# A minibinder against a Fusobacterium DUF1934 protein

The starting design was a 90-residue minibinder that lay along the strands of its target, a DUF1934 domain-containing protein from Fusobacterium.

Target sequence: MEGELKENIENINFFLKNSQNEYSIKLENKELSLIRNSENKLNINLKFNGEKNNFFYEIENFKQNFLVLGEKYSYNIKNKSFEFSYLLLDENHDEINKITITVEQL

Starting binder: MSLEERIAELKEEIRELEKAVIIMRQNGKRQTMTFRLLDEDAEDAPPSTFEETPPGYNPDDMYLEARVRLEIARERLRELERERERGRGN

Predicted starting complex, target first:
Amino acid sequence: MEGELKENIENINFFLKNSQNEYSIKLENKELSLIRNSENKLNINLKFNGEKNNFFYEIENFKQNFLVLGEKYSYNIKNKSFEFSYLLLDENHDEINKITITVEQL
Amino acid sequence: MSLEERIAELKEEIRELEKAVIIMRQNGKRQTMTFRLLDEDAEDAPPSTFEETPPGYNPDDMYLEARVRLEIARERLRELERERERGRGN
Repeated sequence: MEGELKENIENINFFLKNSQNEYSIKLENKELSLIRNSENKLNINLKFNGEKNNFFYEIENFKQNFLVLGEKYSYNIKNKSFEFSYLLLDENHDEINKITITVEQL
Repeated sequence: MSLEERIAELKEEIRELEKAVIIMRQNGKRQTMTFRLLDEDAEDAPPSTFEETPPGYNPDDMYLEARVRLEIARERLRELERERERGRGN
């Protein structure tokens, strides 16, 4: 099973940097932590079990809670890529955005 | 700038932010970010796909930013309105 076996991934840990942002992506115990350290800090936790999670978004010392729902994650052994997606929800639990993040290892 | 002028400017900013939030909610976005890592011999910087996203911003949070900035503007308006009422009430 090429891409199928990736659904049993237990641990992923990426630290990614460019000139503007630092990202920490950690998968552990079927939960994913996404942290972006930049001017506007982002800290999202995803459970991928149908549970919705709150997360914080902060600008100028104003911190607000928002709602996300993890959809899926996978690791493709052949392409050496890890992918996950989540939904950003409004206060009525309706989808506003879908975000897909892919980390490709060369 | 007078207190009334500051209040008017904030009310206009709030109207524009409210409009932006409605548009973003109605037009939902599907965003993809790809990070391409070089092999272990690569430089200290990880590969980036920011050419696929607007430069200088984090496109997956435009709605988040608009919502928080709207709350900031609303709180500041409340402060200015309290200041105006205290000046009138004395």

The binder's first strand, from Lys29 to Leu37, paired through backbone hydrogen bonds with target residues Ile96 to Glu104. Its second helix covered a largely hydrophobic surface that included target Tyr57, Ile59, Phe62, Phe66 and Leu88. All structures and binding changes described here were computational predictions, not observations. Each candidate was made from, and compared with, the best design so far, called the baseline.

## Charged contacts and the interface rim

For this binder, Arg25Ala was predicted to be binding-neutral. In the first helix, arginine had formed salt bridges with target Asp90 and Glu91, whereas alanine only grazed target Glu95 and Ile96. Those ion pairs may have been worth little in competition with water. Like every candidate that merely tied, this one was set aside.

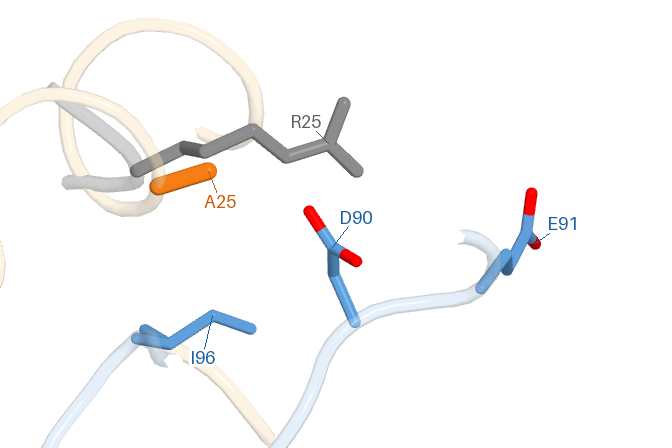
Arg25Ala, with the old side chain gray, the new one orange, and target Asp90, Glu91 and Ile96 blue. Throughout, dashed lines are the polar contacts of just the one model drawn; only those that persist from model to model count as bonds in the text.

Applied together to the baseline, Leu38Ser and Ile72Leu left computed binding about the same. Loop position 38 brushed target Leu106 with either side chain, and leucine at 72, in the second helix, preserved the packing against target Phe62.

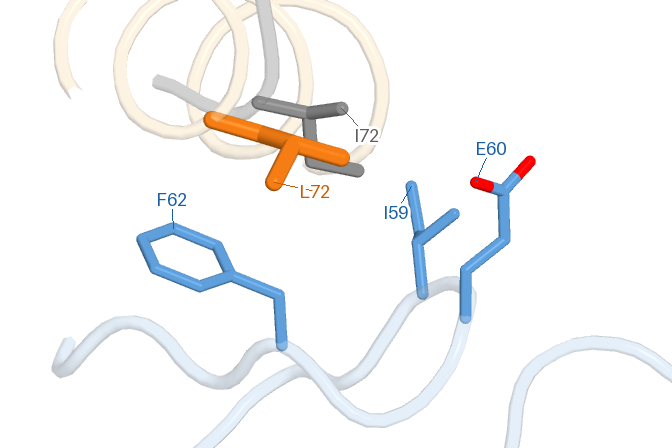
Ile72Leu with target Ile59, Glu60 and Phe62.

The predicted affinity of the Arg30Lys candidate, set against the baseline, came out even. In the first strand, lysine packed against target Lys98, which arginine had scarcely reached. This also brought like charges together, perhaps cancelling any benefit.

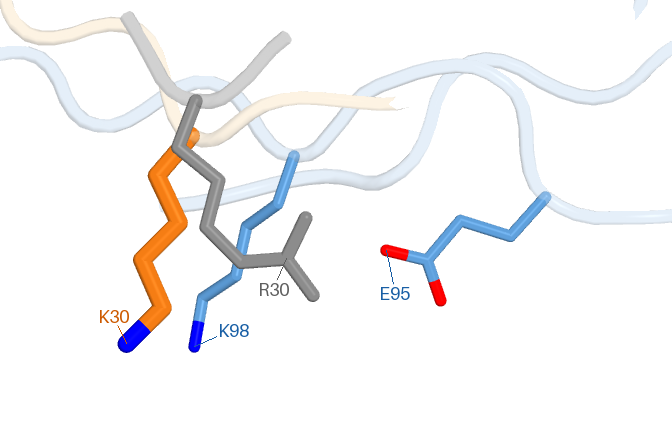
Arg30Lys with target Glu95 and Lys98.

For Asp61His, the computed verdict was an equivalent binder. This second-helix aspartate had made a salt bridge with target Arg36 and a hydrogen bond to target Tyr57; histidine only skimmed the tyrosine. A new hydrogen bond from binder Asn58 to target Arg36 may have compensated.

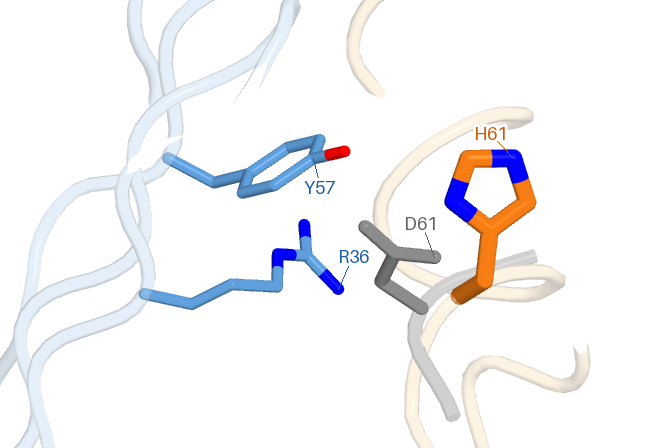
Asp61His with target Arg36 and Tyr57.

The Glu65Ser candidate looked, as modelled, neither better nor worse than the baseline. Glutamate, a turn farther along the helix, had rested on target Ile59, while serine made only glancing contact there. Salt bridges from binder Arg25, Arg67 and Arg69 also disappeared, again suggesting that such pairs contributed little.

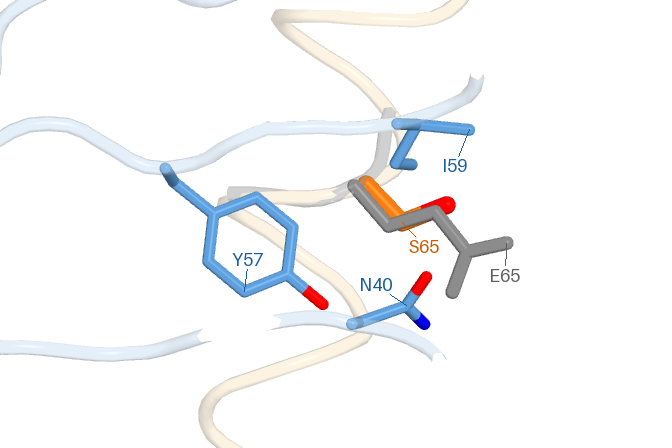
Glu65Ser with target Asn40, Tyr57 and Ile59.

## The first strand and the loop before it

The Phe35Leu candidate was expected to bind more tightly than the baseline, and replaced it. Both residues packed against target Leu16, Tyr23, Ile101 and Val103 and kept the strand paired. Elsewhere, binder Phe50 gained a backbone hydrogen bond to target Asn18 and binder Pro59 met target Ile99, while binder Leu37 left target Val103. The smaller, more flexible leucine may have let the binder settle better, although its own contacts did not explain the gain.

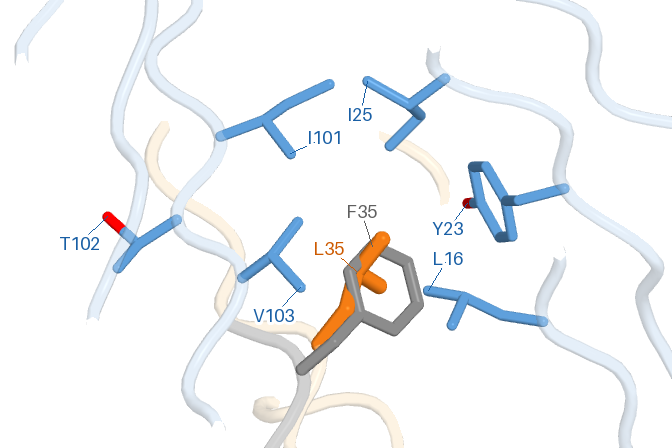
Phe35Leu with target Leu16, Tyr23, Ile25, Ile101, Thr102 and Val103.

For this binder, Gly28Ser was computed to be neutral. The loop glycine had lightly touched target Ile96, and serine added a hydrogen bond to target Glu95. That bond probably only replaced similar ones to water.

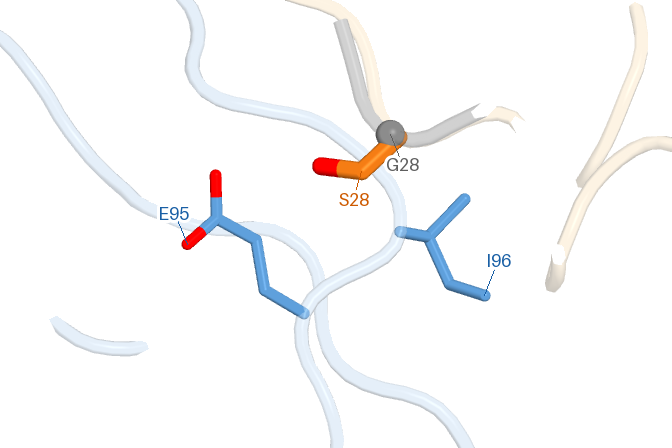
Gly28Ser with target Glu95 and Ile96.

## Around the second strand and second helix

Applied to the baseline, Glu52Pro with Ile72Val disfavored predicted binding, and the pair was dropped. In the second strand, proline gave up glutamate's hydrogen bonds to target Asn18 and Asn21. Valine at 72 kept target Phe62 but lost target Ile59. Backbone hydrogen bonds from binder Lys29 and Phe50 also vanished. Proline, which lacks an amide hydrogen, could have distorted the strand, but this candidate alone could not apportion the loss.

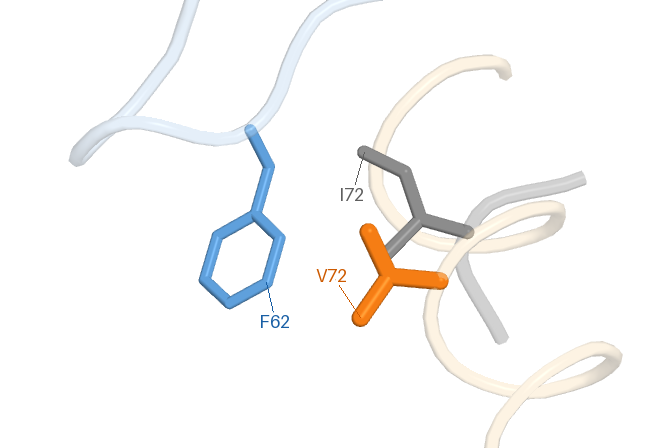
Ile72Val with target Phe62, the old binder laid onto the new pose.

The modelled affinity of the Asn58Tyr candidate came out level with the baseline. Tyrosine in this loop still lay against target Arg36 but lacked asparagine's hydrogen bond to target Tyr23, which therefore seemed dispensable.

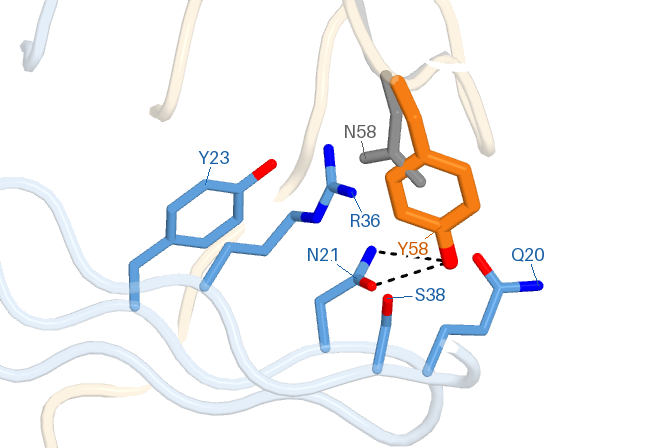
Asn58Tyr with target Gln20, Asn21, Tyr23, Arg36 and Ser38.

For Ile72Val alone, the predicted verdict was an equivalent binder. The shorter side chain again held target Phe62 and released target Ile59. That tolerance pointed to Glu52Pro as the likely liability in the earlier pair.

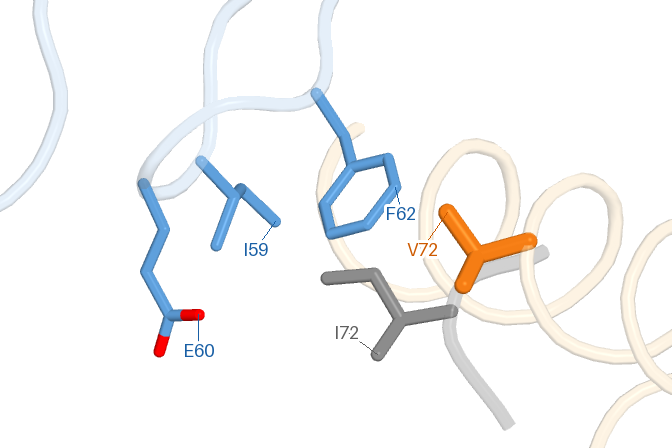
Ile72Val with target Ile59, Glu60 and Phe62.

## The ends of the first strand and nearby loops

The Arg36Thr candidate looked no better and no worse than the baseline in the prediction. The binder's arginine now barely reached target Glu104, whereas threonine hydrogen-bonded to it and also packed against target Leu106. The added contacts did not account for the unchanged ranking.

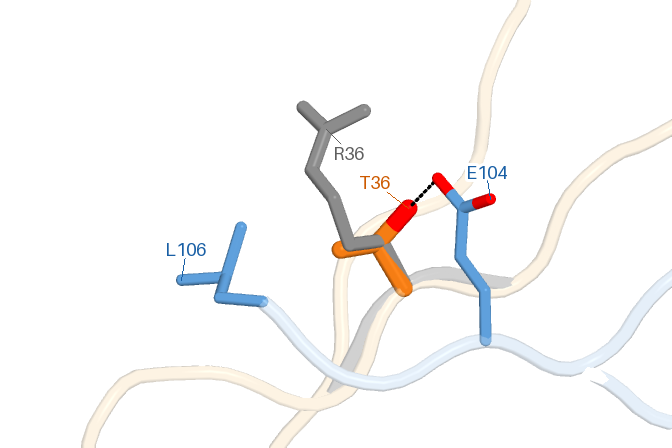
Binder Arg36Thr with target Glu104 and Leu106.

The Gly28Pro candidate was expected to bind the target more tightly, and became the baseline. Proline made only slight contact with target Glu95 and Ile96, little more than glycine had. Hydrogen bonds appeared elsewhere, from the backbone of binder Pro59 to target Asn97 and from binder Glu71 to target Gln64. Since serine had brought no gain here, a plausible cause was proline's ring, which restricts the backbone and could have preorganized the entry into the paired strand.

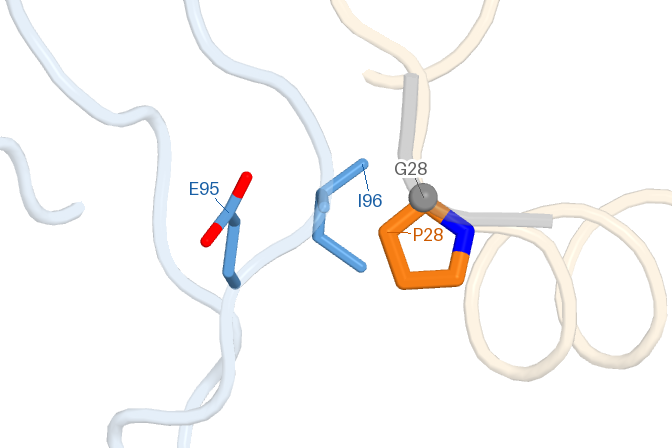
Gly28Pro with target Glu95 and Ile96.

For this binder, Arg30Asp with Asp60Gly was predicted to help binding, and both were carried forward. Position 30 still packed against target Lys98 but exchanged a salt bridge with target Glu95 for a close approach of like charges. Loop residue Asp60 had hydrogen-bonded to target Tyr86 and pressed against target Leu88 and Ile99; glycine hardly touched that surface. Along the strand, binder Gln31 gained packing with target Asn97, and binder Met33 with target Ile101. Removing a carboxylate from hydrophobic surroundings may have outweighed the repulsion, but neither substitution was tested alone.

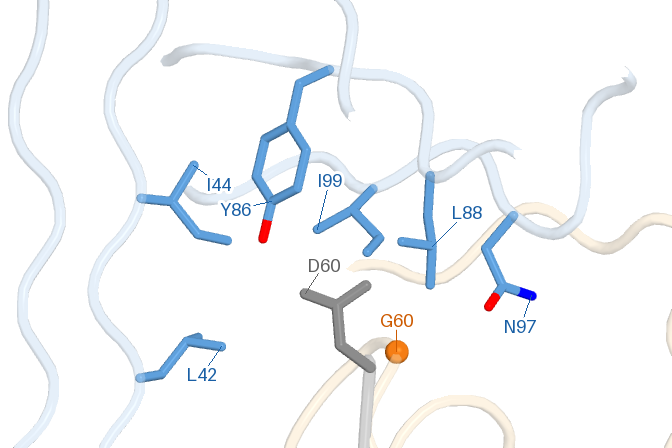
Asp60Gly with target Leu42, Ile44, Tyr86, Leu88, Asn97 and Ile99.

## Packing along the helix and strand

Applied to the baseline, Glu71Pro was neutral for computed binding. Glutamate's packing against target Gln64 dwindled to a light touch, while binder Arg67 gained a backbone hydrogen bond to that residue. Proline usually disrupts helices, and the contacts did not make clear why it was tolerated.

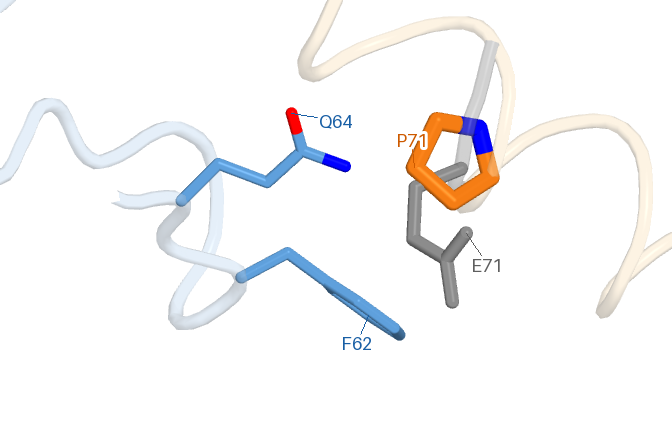
Glu71Pro with target Phe62 and Gln64.

The predicted affinity of the candidate combining Met33Thr and Leu35Phe came out behind the baseline, and neither substitution was kept. Backbone pairing survived, but threonine lost methionine's packing against target Tyr23 and Ile101. Phenylalanine kept leucine's partners and added target Ile25. The earlier single substitution at 35 had favored leucine, so the ring probably contributed to the loss; the share owed to threonine remained unknown.

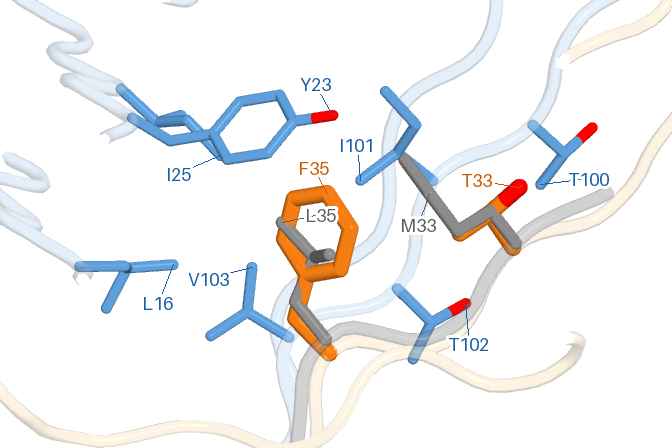
Met33Thr and Leu35Phe with target Leu16, Tyr23, Ile25 and Thr100 through Val103.

## Peripheral side chains

For Asp41Glu, the modelled verdict was an equivalent binder. The loop aspartate had no lasting contact with the target, and the longer glutamate reached target Gln105 with a hydrogen bond. A bond from a flexible side chain may have cost about as much in freedom of movement as it returned.

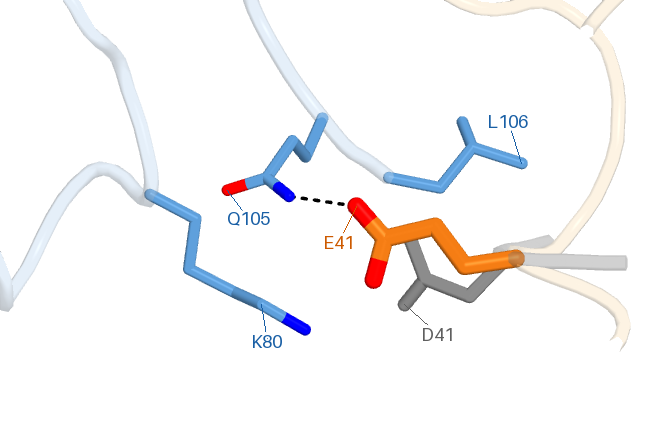
Asp41Glu with target Lys80, Gln105 and Leu106.

The Ile72Met candidate looked, by computation, on a par with the baseline. Methionine lost target Ile59 but retained target Phe62, as leucine and valine had. Contact with that ring apparently did not depend on a particular aliphatic shape.

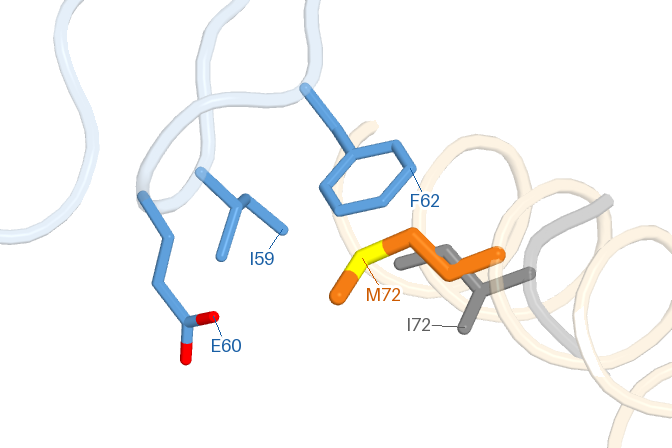
Ile72Met with target Ile59, Glu60 and Phe62.

The Arg25Lys candidate was expected to bind about as well as the baseline. Lysine kept the salt bridge to target Glu91 and the packing against target Ile96, but merely rested against target Asp90. As with alanine, arginine's double ion pair seemed unnecessary.

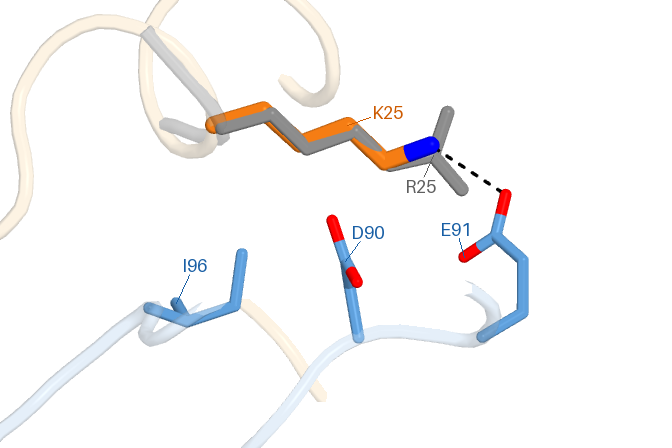
Arg25Lys with target Asp90, Glu91 and Ile96.

## The interface as a whole

The best design carried Gly28Pro, Arg30Asp, Phe35Leu and Asp60Gly. It ranked far above the start in predicted binding, and its interface was modelled with confidence.

Final binder: MSLEERIAELKEEIRELEKAVIIMRQNPKDQTMTLRLLDEDAEDAPPSTFEETPPGYNPGDMYLEARVRLEIARERLRELERERERGRGN

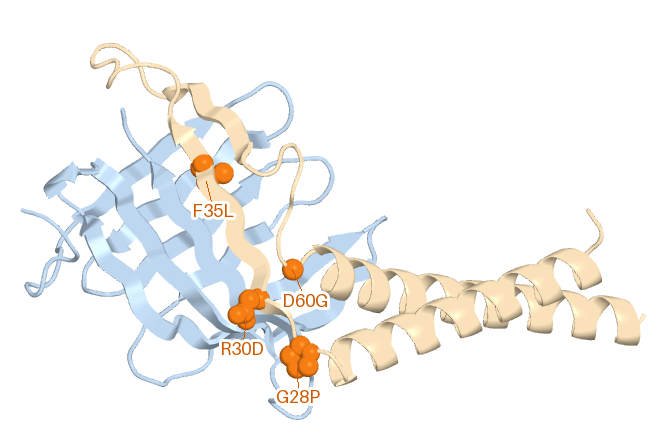
The final complex, with the target pale blue, the binder pale orange and the side chains that differ from the start as orange spheres.

The predictions favored a binder strand paired with target Ile96 to Glu104, entered through proline at 28 and presenting leucine rather than phenylalanine at 35. Beside it, binder Met33 packed against target Tyr23 and Ile101. Glycine at 60 and aspartate at 30 were favored as a pair. In the second helix, binder Tyr63, Leu64 and Val68 covered the hydrophobic surface around target Phe66, though they were never varied, and position 72 accepted several aliphatic side chains.

The combinations to avoid, by prediction, were threonine at 33 with phenylalanine at 35, and proline at 52 with valine at 72, where the proline was the likelier cause. Adding or removing peripheral salt bridges and hydrogen bonds generally changed little. This target appeared to favor a well-positioned strand and hydrophobic side chains of suitable size over extra polar contacts.